Redesigning a minibinder against methylated-DNA--protein-cysteine methyltransferase

The starting design is a 92-residue helical minibinder that rests against strands and loops of methylated-DNA--protein-cysteine methyltransferase, a DNA repair protein.

Target sequence: MPAYFYESILGEICIAENNGEITNVYFPNEKLSLDMEIAEAPILKEANNQLQSYLKGQLKEFSLPLNPKGTEFMKKVWIALCEIPYGETASYKDIAEKIGSPKAARAVGLANNRNPIPIIIPCHRVIGKNGSLIGYGGGLELKKTLLSIEER

Starting binder: MSHPTPEEARAEIVRNIERRNDTAMLKFVESVARISGFPSEGFDALENLSLPVLNALAELSRIPEPTFREARKALRVVEADVRARRAARGRR

Predicted structure:
């Protein structure tokens, strides 16, 4: 699957796509587990352009075709995450209720942590009920940074 | 300290890929060959690569589950090699 490396204020990240749809964003410490072809497909260049604009506080909504791999439940969670507005947050319970599974907050948390397209699918916008920051696949410092960008 | 020959570096890369059946590393090697201007499949992708590139791939191949940071380090060597070869042609 085509993937390409991009420099950012978050370090060097890798963005992957399949058939013109974004599938993954990887951070430098993640293990290289994909069958990766190093090629800058046009959608990767566009995804990076939008990502850089987001990191500068200039883009509030991503406009990219996405195809994250996961279970049907995980995909429901990730869709619901994309509906959290820029600069707002939600709890795992809020997301569980939104997808029609009100008792599944723990499973929502697991799906949130397994988000294959962080930043673009805004898993950083899910926080604890009392405002506490809870697990995030890219690390707690990254989550704080992304939330800070959105408060500007 | 002496550097391995190109043949020694290729042999190490082949050995490490075969030992682990490392299809991800083989695909990475094929991508490097394409970027370098010598697209080829399988281990033939190692045949025209420069010694600095072969050394970077050998180092990466020693890591059973490499990170994206480690892959990027090897790609920087590849990109520098491509730039150096283009600069050499431009001076002719």
């Amino acid at each position: 699957m085509p993937a390409y490396f991009y420099e950012s204020i978050l370090g060097e990240i890798c963005i992957a796509e399949n058939n013109g749809e974004i599938t993954n964003v990887y951070f430098p410490n993640e293990k290289l587990s994909l069958d990766m072809e190093i090629a800058e497909a046009p959608i990767l260049k566009e995804a990076n352009n939008q990502l850089q604009s987001y990191l500068k506080g200039q883009l509030k909504e991503f406009s990219l075709p996405l195809n994250p791999k996961g279970t049907e439940f995980m995909k429901k969670v990730w869709i619901a995450l994309c509906e959290i507005p820029y600069g707002e947050t939600a709890s795992y319970k809020d997301i569980a209720e939104k997808i029609g599974s009100p008792k599944a907050a723990r499973a929502v948390g697991l799906a949130n942590n397994r988000n294959p397209i962080p930043i673009i699918i805004p898993c950083h916008r899910v926080i604890g009920k009392n405002g506490s920051l809870i697990g995030y696949g890219g690390g707690l410092e990254l989550k704080k940074t992304l939330l800070s960008i959105e408060e500007r | 300290m002496s550097h391995p020959t190109p043949e020694e570096a290729r042999a190490e890369i082949v050995r490490n890929i075969e030992r682990r059946n490392d299809t991800a590393m083989l695909k990475f090697v094929e991508s490097v060959a394409r970027i370098s201007g010598f697209p080829s499949e399988g281990f033939d992708a190692l045949e025209n690569l420069s010694l600095p590139v072969l050394n970077a791939l050998a180092e990466l191949s020693r890591i059973p589950e490499p990170t994206f940071r480690e892959a990027r380090k090897a790609l920087r060597v590849v990109e520098a090699d491509v730039r150096a070869r283009r600069a050499a042609r431009g001076r002719r």

Every structure and binding outcome here is predicted by computation, and none is measured.

On the binder's second helix, K27 and R34 form salt bridges with target D35 and E37, while F28, S31 and I35 gather around target I38. A binder loop, E65 to T67, runs beside target N29 to L32. On the fifth helix, F68 lies among target F5, C14, Y26, P28, L32 and their neighbours, and R72 and R76 pair with target E12. This design is the first baseline, and all changes are to the binder.

1. Is the R76→Q candidate predicted to hold the target more tightly? Seemingly not; its grip loosens. Arginine on the fifth helix forms a salt bridge with target E12, whereas the shorter, neutral glutamine only grazes it. Binder T67 also loses contact with target E30. The missing charge pair is the likeliest cause, and the baseline stays.

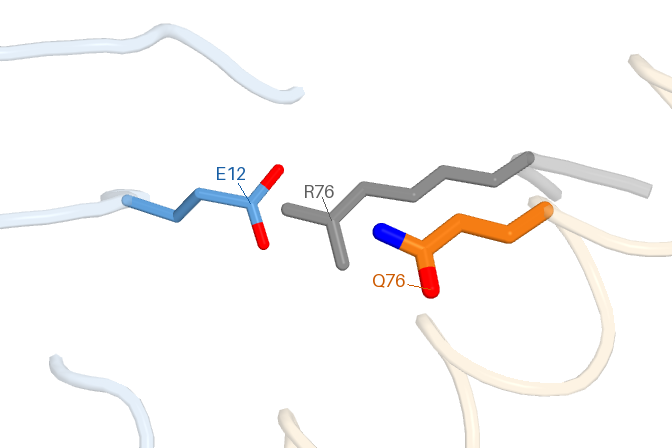
Binder R76→Q beside target E12, with the old side chain in gray, the new one in orange and target residues in blue. The close-ups each come from a single predicted structure, whose polar contacts are dashed; only those that persist from model to model count as bonds in the text.

2. Does R72→Y + R76→H weaken the modelled interaction between binder and target? Yes, it weakens it. Tyrosine at 72 still lies against target F5 and E12 and adds a hydrogen bond to target E7, but it cannot keep the salt bridge to E12. Histidine at 76 gives up its bridge too and finds no lasting partner, and binder S31 loses its hydrogen bond to the backbone of target I38. The acidic patch appears to prefer positive charge, though the two changes cannot be weighed separately. Neither is kept.

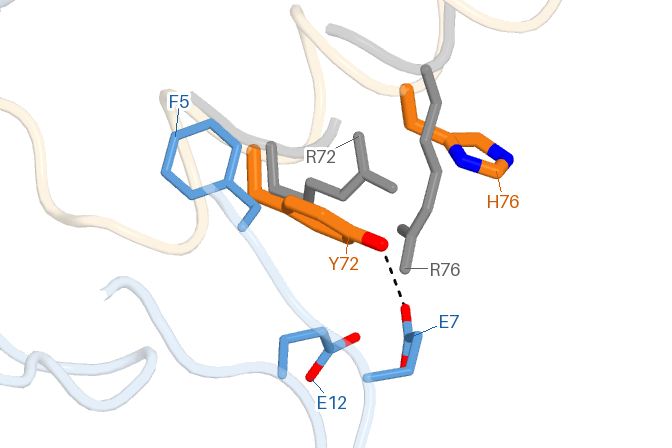
Binder R72→Y + R76→H with target F5, E7 and E12.

3. Does F28→V weaken predicted binding? No, binding looks unaffected. Phenylalanine on the second helix rests on target I38, while the smaller valine only brushes target L32 and I38. Elsewhere, binder R76 gains a salt bridge with target E7, and binder E79 a hydrogen bond to target Y4. These gains may offset the thinner packing. The baseline keeps F28.

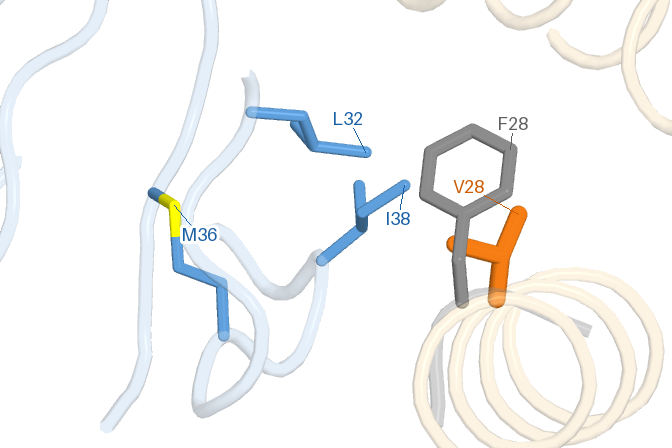
Binder F28→V with target L32, M36 and I38.

4. Is tighter or looser binding expected after I35→V? Neither, really. Both branched, nonpolar side chains reach target I38 from the second helix, so isoleucine's extra carbon seems to add little. Binder T67 loses its contact with target E30 at no evident cost. The baseline is unchanged.

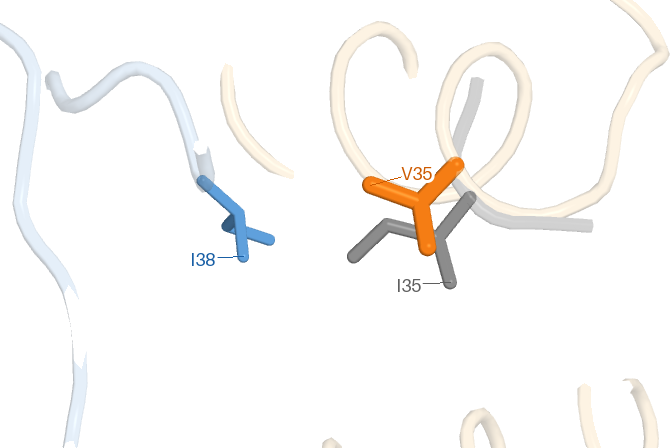
Binder I35→V with target I38.

5. Is the R72→T + R76→M candidate predicted to bind less well than the baseline? Yes, far less well. Both arginines form salt bridges with target E12 in the baseline, and R72 also leans on target F5. The candidate cannot be placed reliably on the target, so its contacts are unknown. Removing both charges while shortening residue 72 plausibly costs electrostatic attraction and packing at once. Both arginines stay.

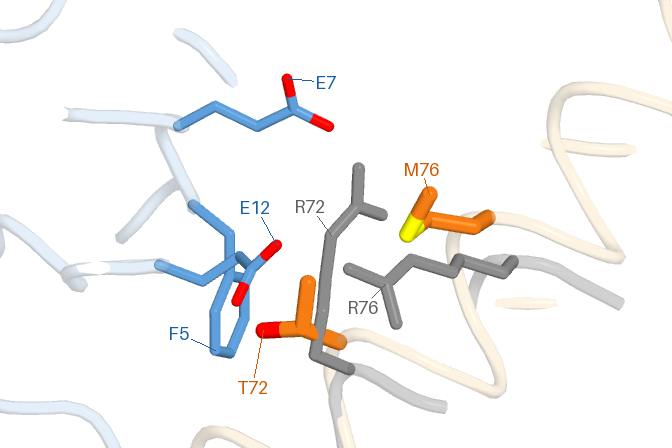
Binder R72→T + R76→M with target F5, E7 and E12.

6. Does the R34→W + F68→L candidate hold on more tightly in the prediction? Seemingly yes. On the second helix, tryptophan gives up the salt bridge to target E37 and makes no stable contact in return. At the start of the fifth helix, leucine keeps phenylalanine's contacts with target F5, C14, Y26, P28 and L32, and the backbone hydrogen bond to target E30. It trades packing against target E30, K31 and M36 for E12, I13 and F27, which suggests that a smaller side chain settles closer to the strands. Binder S31 also moves its hydrogen bond from the backbone of target I38 to that of M36. The contacts point toward leucine, but neither change is tested alone, and both enter the new baseline.

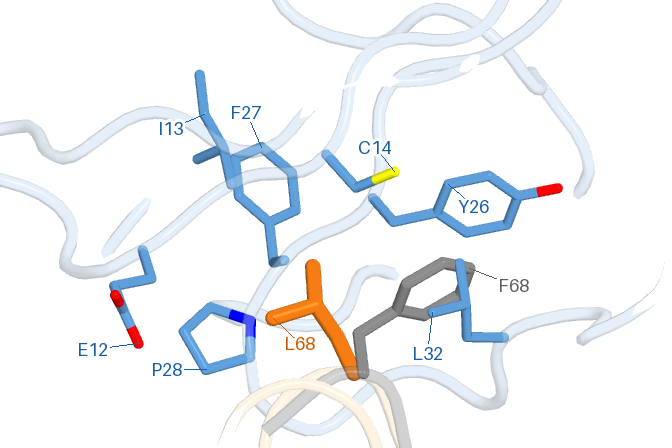
Binder F68→L with target E12, I13, C14, Y26, F27, P28 and L32.

7. Does L68→D weaken the computed interaction? Yes, severely. Leucine occupies a largely nonpolar pocket lined by target F5, C14, Y26, P28 and L32, and with aspartate no dependable bound arrangement emerges. Burying a carboxylate there, close to target E12, would probably mean stripping away its water with no positive partner to compensate. The baseline keeps L68.

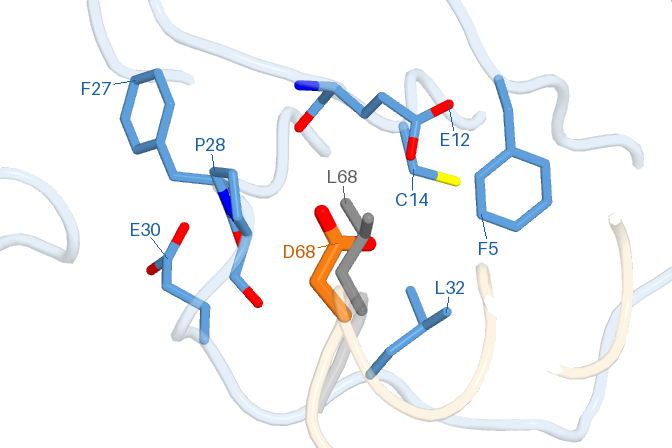
Binder L68→D, laid onto the earlier design's pose, with target F5, E12, C14, F27, P28, E30 and L32.

8. Does F28→S + L68→F weaken predicted binding? Yes, by a wide margin. In this baseline, binder F28 covers target L34, M36 and I38, and L68 fills the pocket. The candidate's position is too uncertain to read contacts from. Small, polar serine would leave that nonpolar patch uncovered, while phenylalanine returns bulk to the pocket. Since the starting design docks with F68, suspicion leans toward serine, but the pair does not settle the matter. Both changes are dropped.

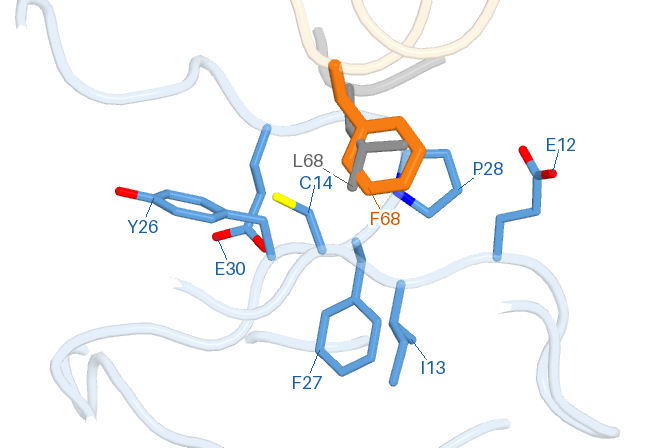
Binder L68→F with target E12, I13, C14, Y26, F27, P28 and E30.

9. Tighter or looser modelled binding after S31→V + L68→D? Much looser. Binder S31 touches target I38 and hydrogen-bonds to the backbone of target M36, a bond that valine's side chain cannot make. Aspartate again puts a charge where leucine meets the nonpolar pocket, and no trustworthy complex results. Candidate 7 shows that L68→D alone is enough for such a loss, so little can be learned about valine at 31. The baseline stands.

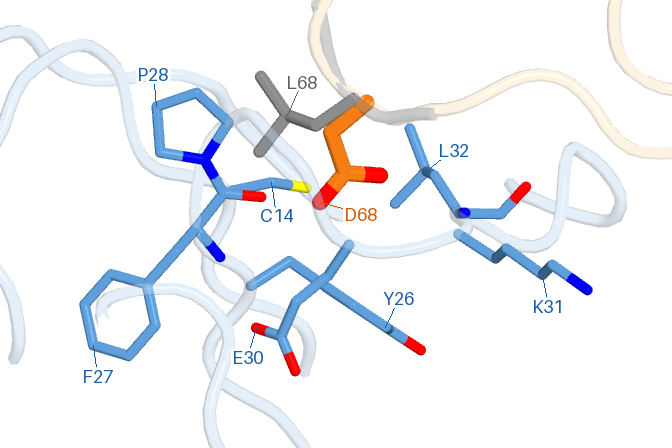
Binder L68→D, laid onto the earlier design's pose, with target C14, Y26, F27, P28, E30, K31 and L32.

10. Is the F28→M candidate expected to bind less well than the baseline? Yes, much less well. The phenylalanine ring spans target L34, M36 and I38, whereas the methionine candidate has no clear placement. Nonpolar character alone is apparently insufficient, and a flexible chain may be a poor substitute for a rigid ring. Yet valine is tolerated in candidate 3, so a ring is not always required. Perhaps it matters more now that F28 covers more of the target than it does in the starting design. F28 stays.

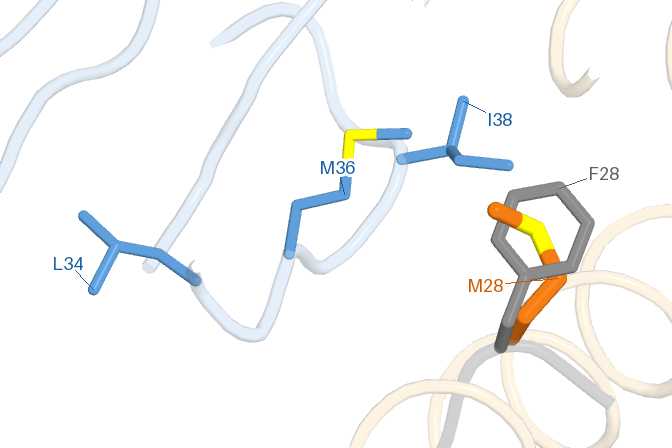
Binder F28→M with target L34, M36 and I38.

11. Is the S31→Q candidate predicted to grip the target more tightly? Seemingly yes. Serine touches target I38 and bonds to the backbone of target M36. Glutamine lies along both target E37 and I38 and bonds to the backbone of I38. Its longer side chain probably helps by adding packing while still offering a polar tip to the target's main chain. This candidate becomes the baseline.

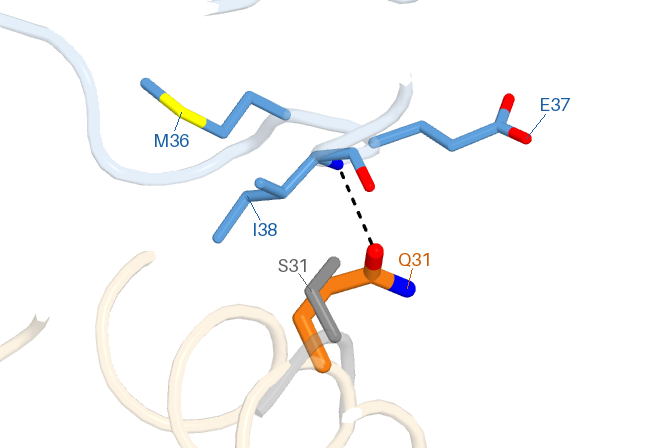
Binder S31→Q with target M36, E37 and I38.

12. Does K27→L + F28→K weaken the predicted interaction? Yes, greatly. In the baseline, binder K27 rests against target D35 and forms a salt bridge with it, while F28 sits on target L34 and I38. No reliable docking emerges for the candidate. The pair would put a nonpolar group beside the acid and a charge on the nonpolar patch, and either mismatch could be responsible. Neither change is carried forward.

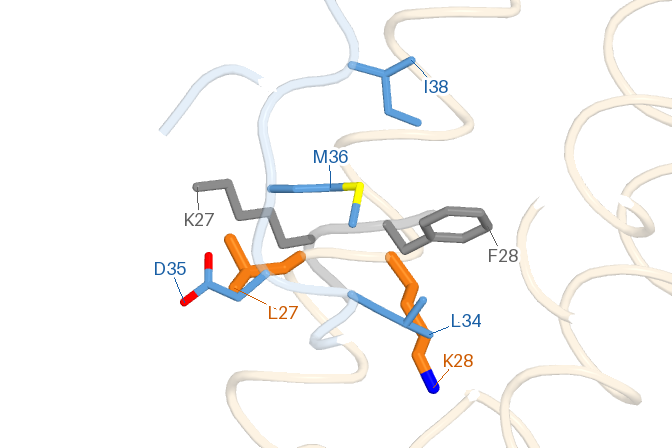
Binder K27→L + F28→K, laid onto the earlier design's pose, with target L34, D35, M36 and I38.

13. Does P66→A weaken computed binding? Yes, sharply. Proline, in the loop before the fifth helix, touches target L34 and shares a backbone hydrogen bond with target L32. The alanine candidate cannot be positioned with confidence. Alanine has the same backbone carbonyl available, so the loss more likely reflects the missing ring, which both supplies packing and restricts the loop's shape. The baseline retains P66.

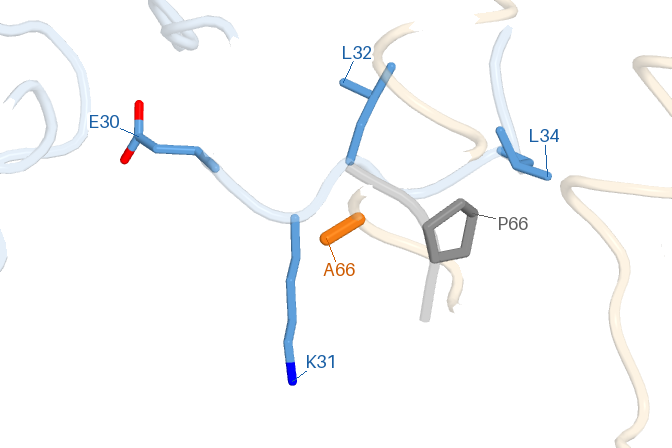
Binder P66→A, laid onto the earlier design's pose, with target E30, K31, L32 and L34.

14. Is binding predicted to be tighter or looser after L68→V? Tighter. Valine keeps the backbone hydrogen bond to target E30 and all of leucine's pocket contacts except the one with target E12. Binder A71 now also reaches target F5. The more compact side chain may let the fifth helix sit closer while still occupying the pocket. V68 joins the baseline.

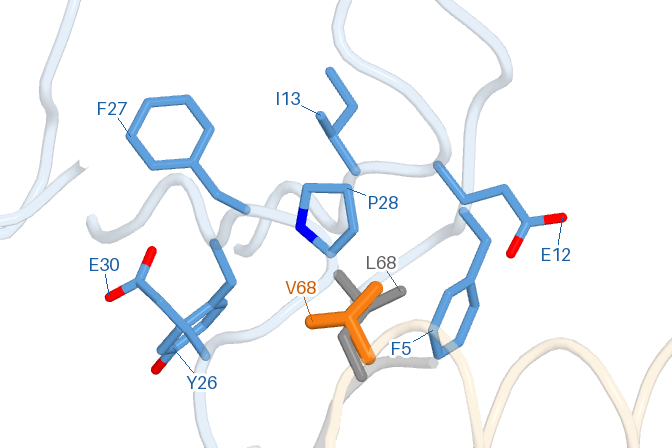
Binder L68→V with target F5, E12, I13, Y26, F27, P28 and E30.

15. Is the Q31→T candidate predicted to bind less well than the baseline? Yes, less well. Threonine still touches target I38, but it loses glutamine's contact with target E37 and the hydrogen bond to the I38 backbone. Like serine, it seems too short to cover this stretch, and here its hydroxyl finds no target partner. Q31 stays.

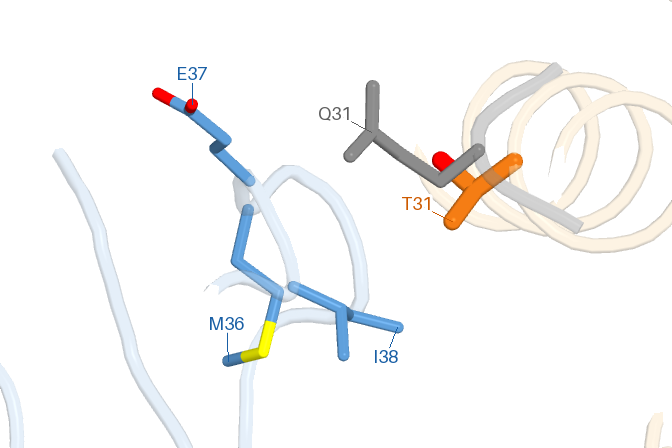
Binder Q31→T with target M36, E37 and I38.

The best design overall is candidate 14, which differs from the start by S31→Q + R34→W + F68→V. It is predicted to bind far better than the starting design, and its interface is modelled with confidence.

Final binder: MSHPTPEEARAEIVRNIERRNDTAMLKFVEQVAWISGFPSEGFDALENLSLPVLNALAELSRIPEPTVREARKALRVVEADVRARRAARGRR

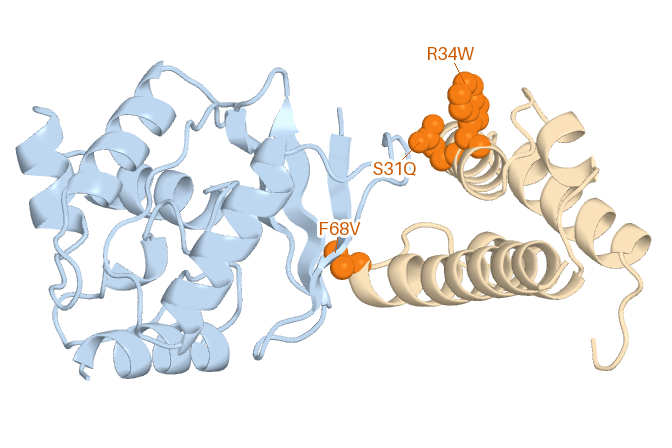
The whole final complex, with the target in pale blue, the binder in pale orange and the side chains that differ from the start as orange spheres.

The predictions favor a compact nonpolar side chain at binder position 68, in the pocket around target F5, C14, Y26, P28 and L32. Valine does better there than leucine, and aspartate should be avoided. They also favor proline at 66, in a stretch where binder residues 66, 68 and 69 make backbone hydrogen bonds with target L32, E30 and P28. Further along the fifth helix, they favor arginine at 76 facing target E7 and E12, and probably at 72 against target F5 and E12, although 72 is never changed alone.

On the binder's second helix, the predictions favor glutamine at 31 over shorter polar residues, and phenylalanine at 28 against target L34 and I38. Valine at 28 is tolerated in the starting design, but methionine fares badly in a later one, as do pairs containing serine or lysine there. Lysine at 27 complements target D35, position 35 accepts isoleucine or valine, and W34 is carried along with no demonstrated benefit of its own. The main things to avoid are putting charge on the target's nonpolar surfaces, removing positive charge opposite its E12 patch, and giving up the binder's loop proline.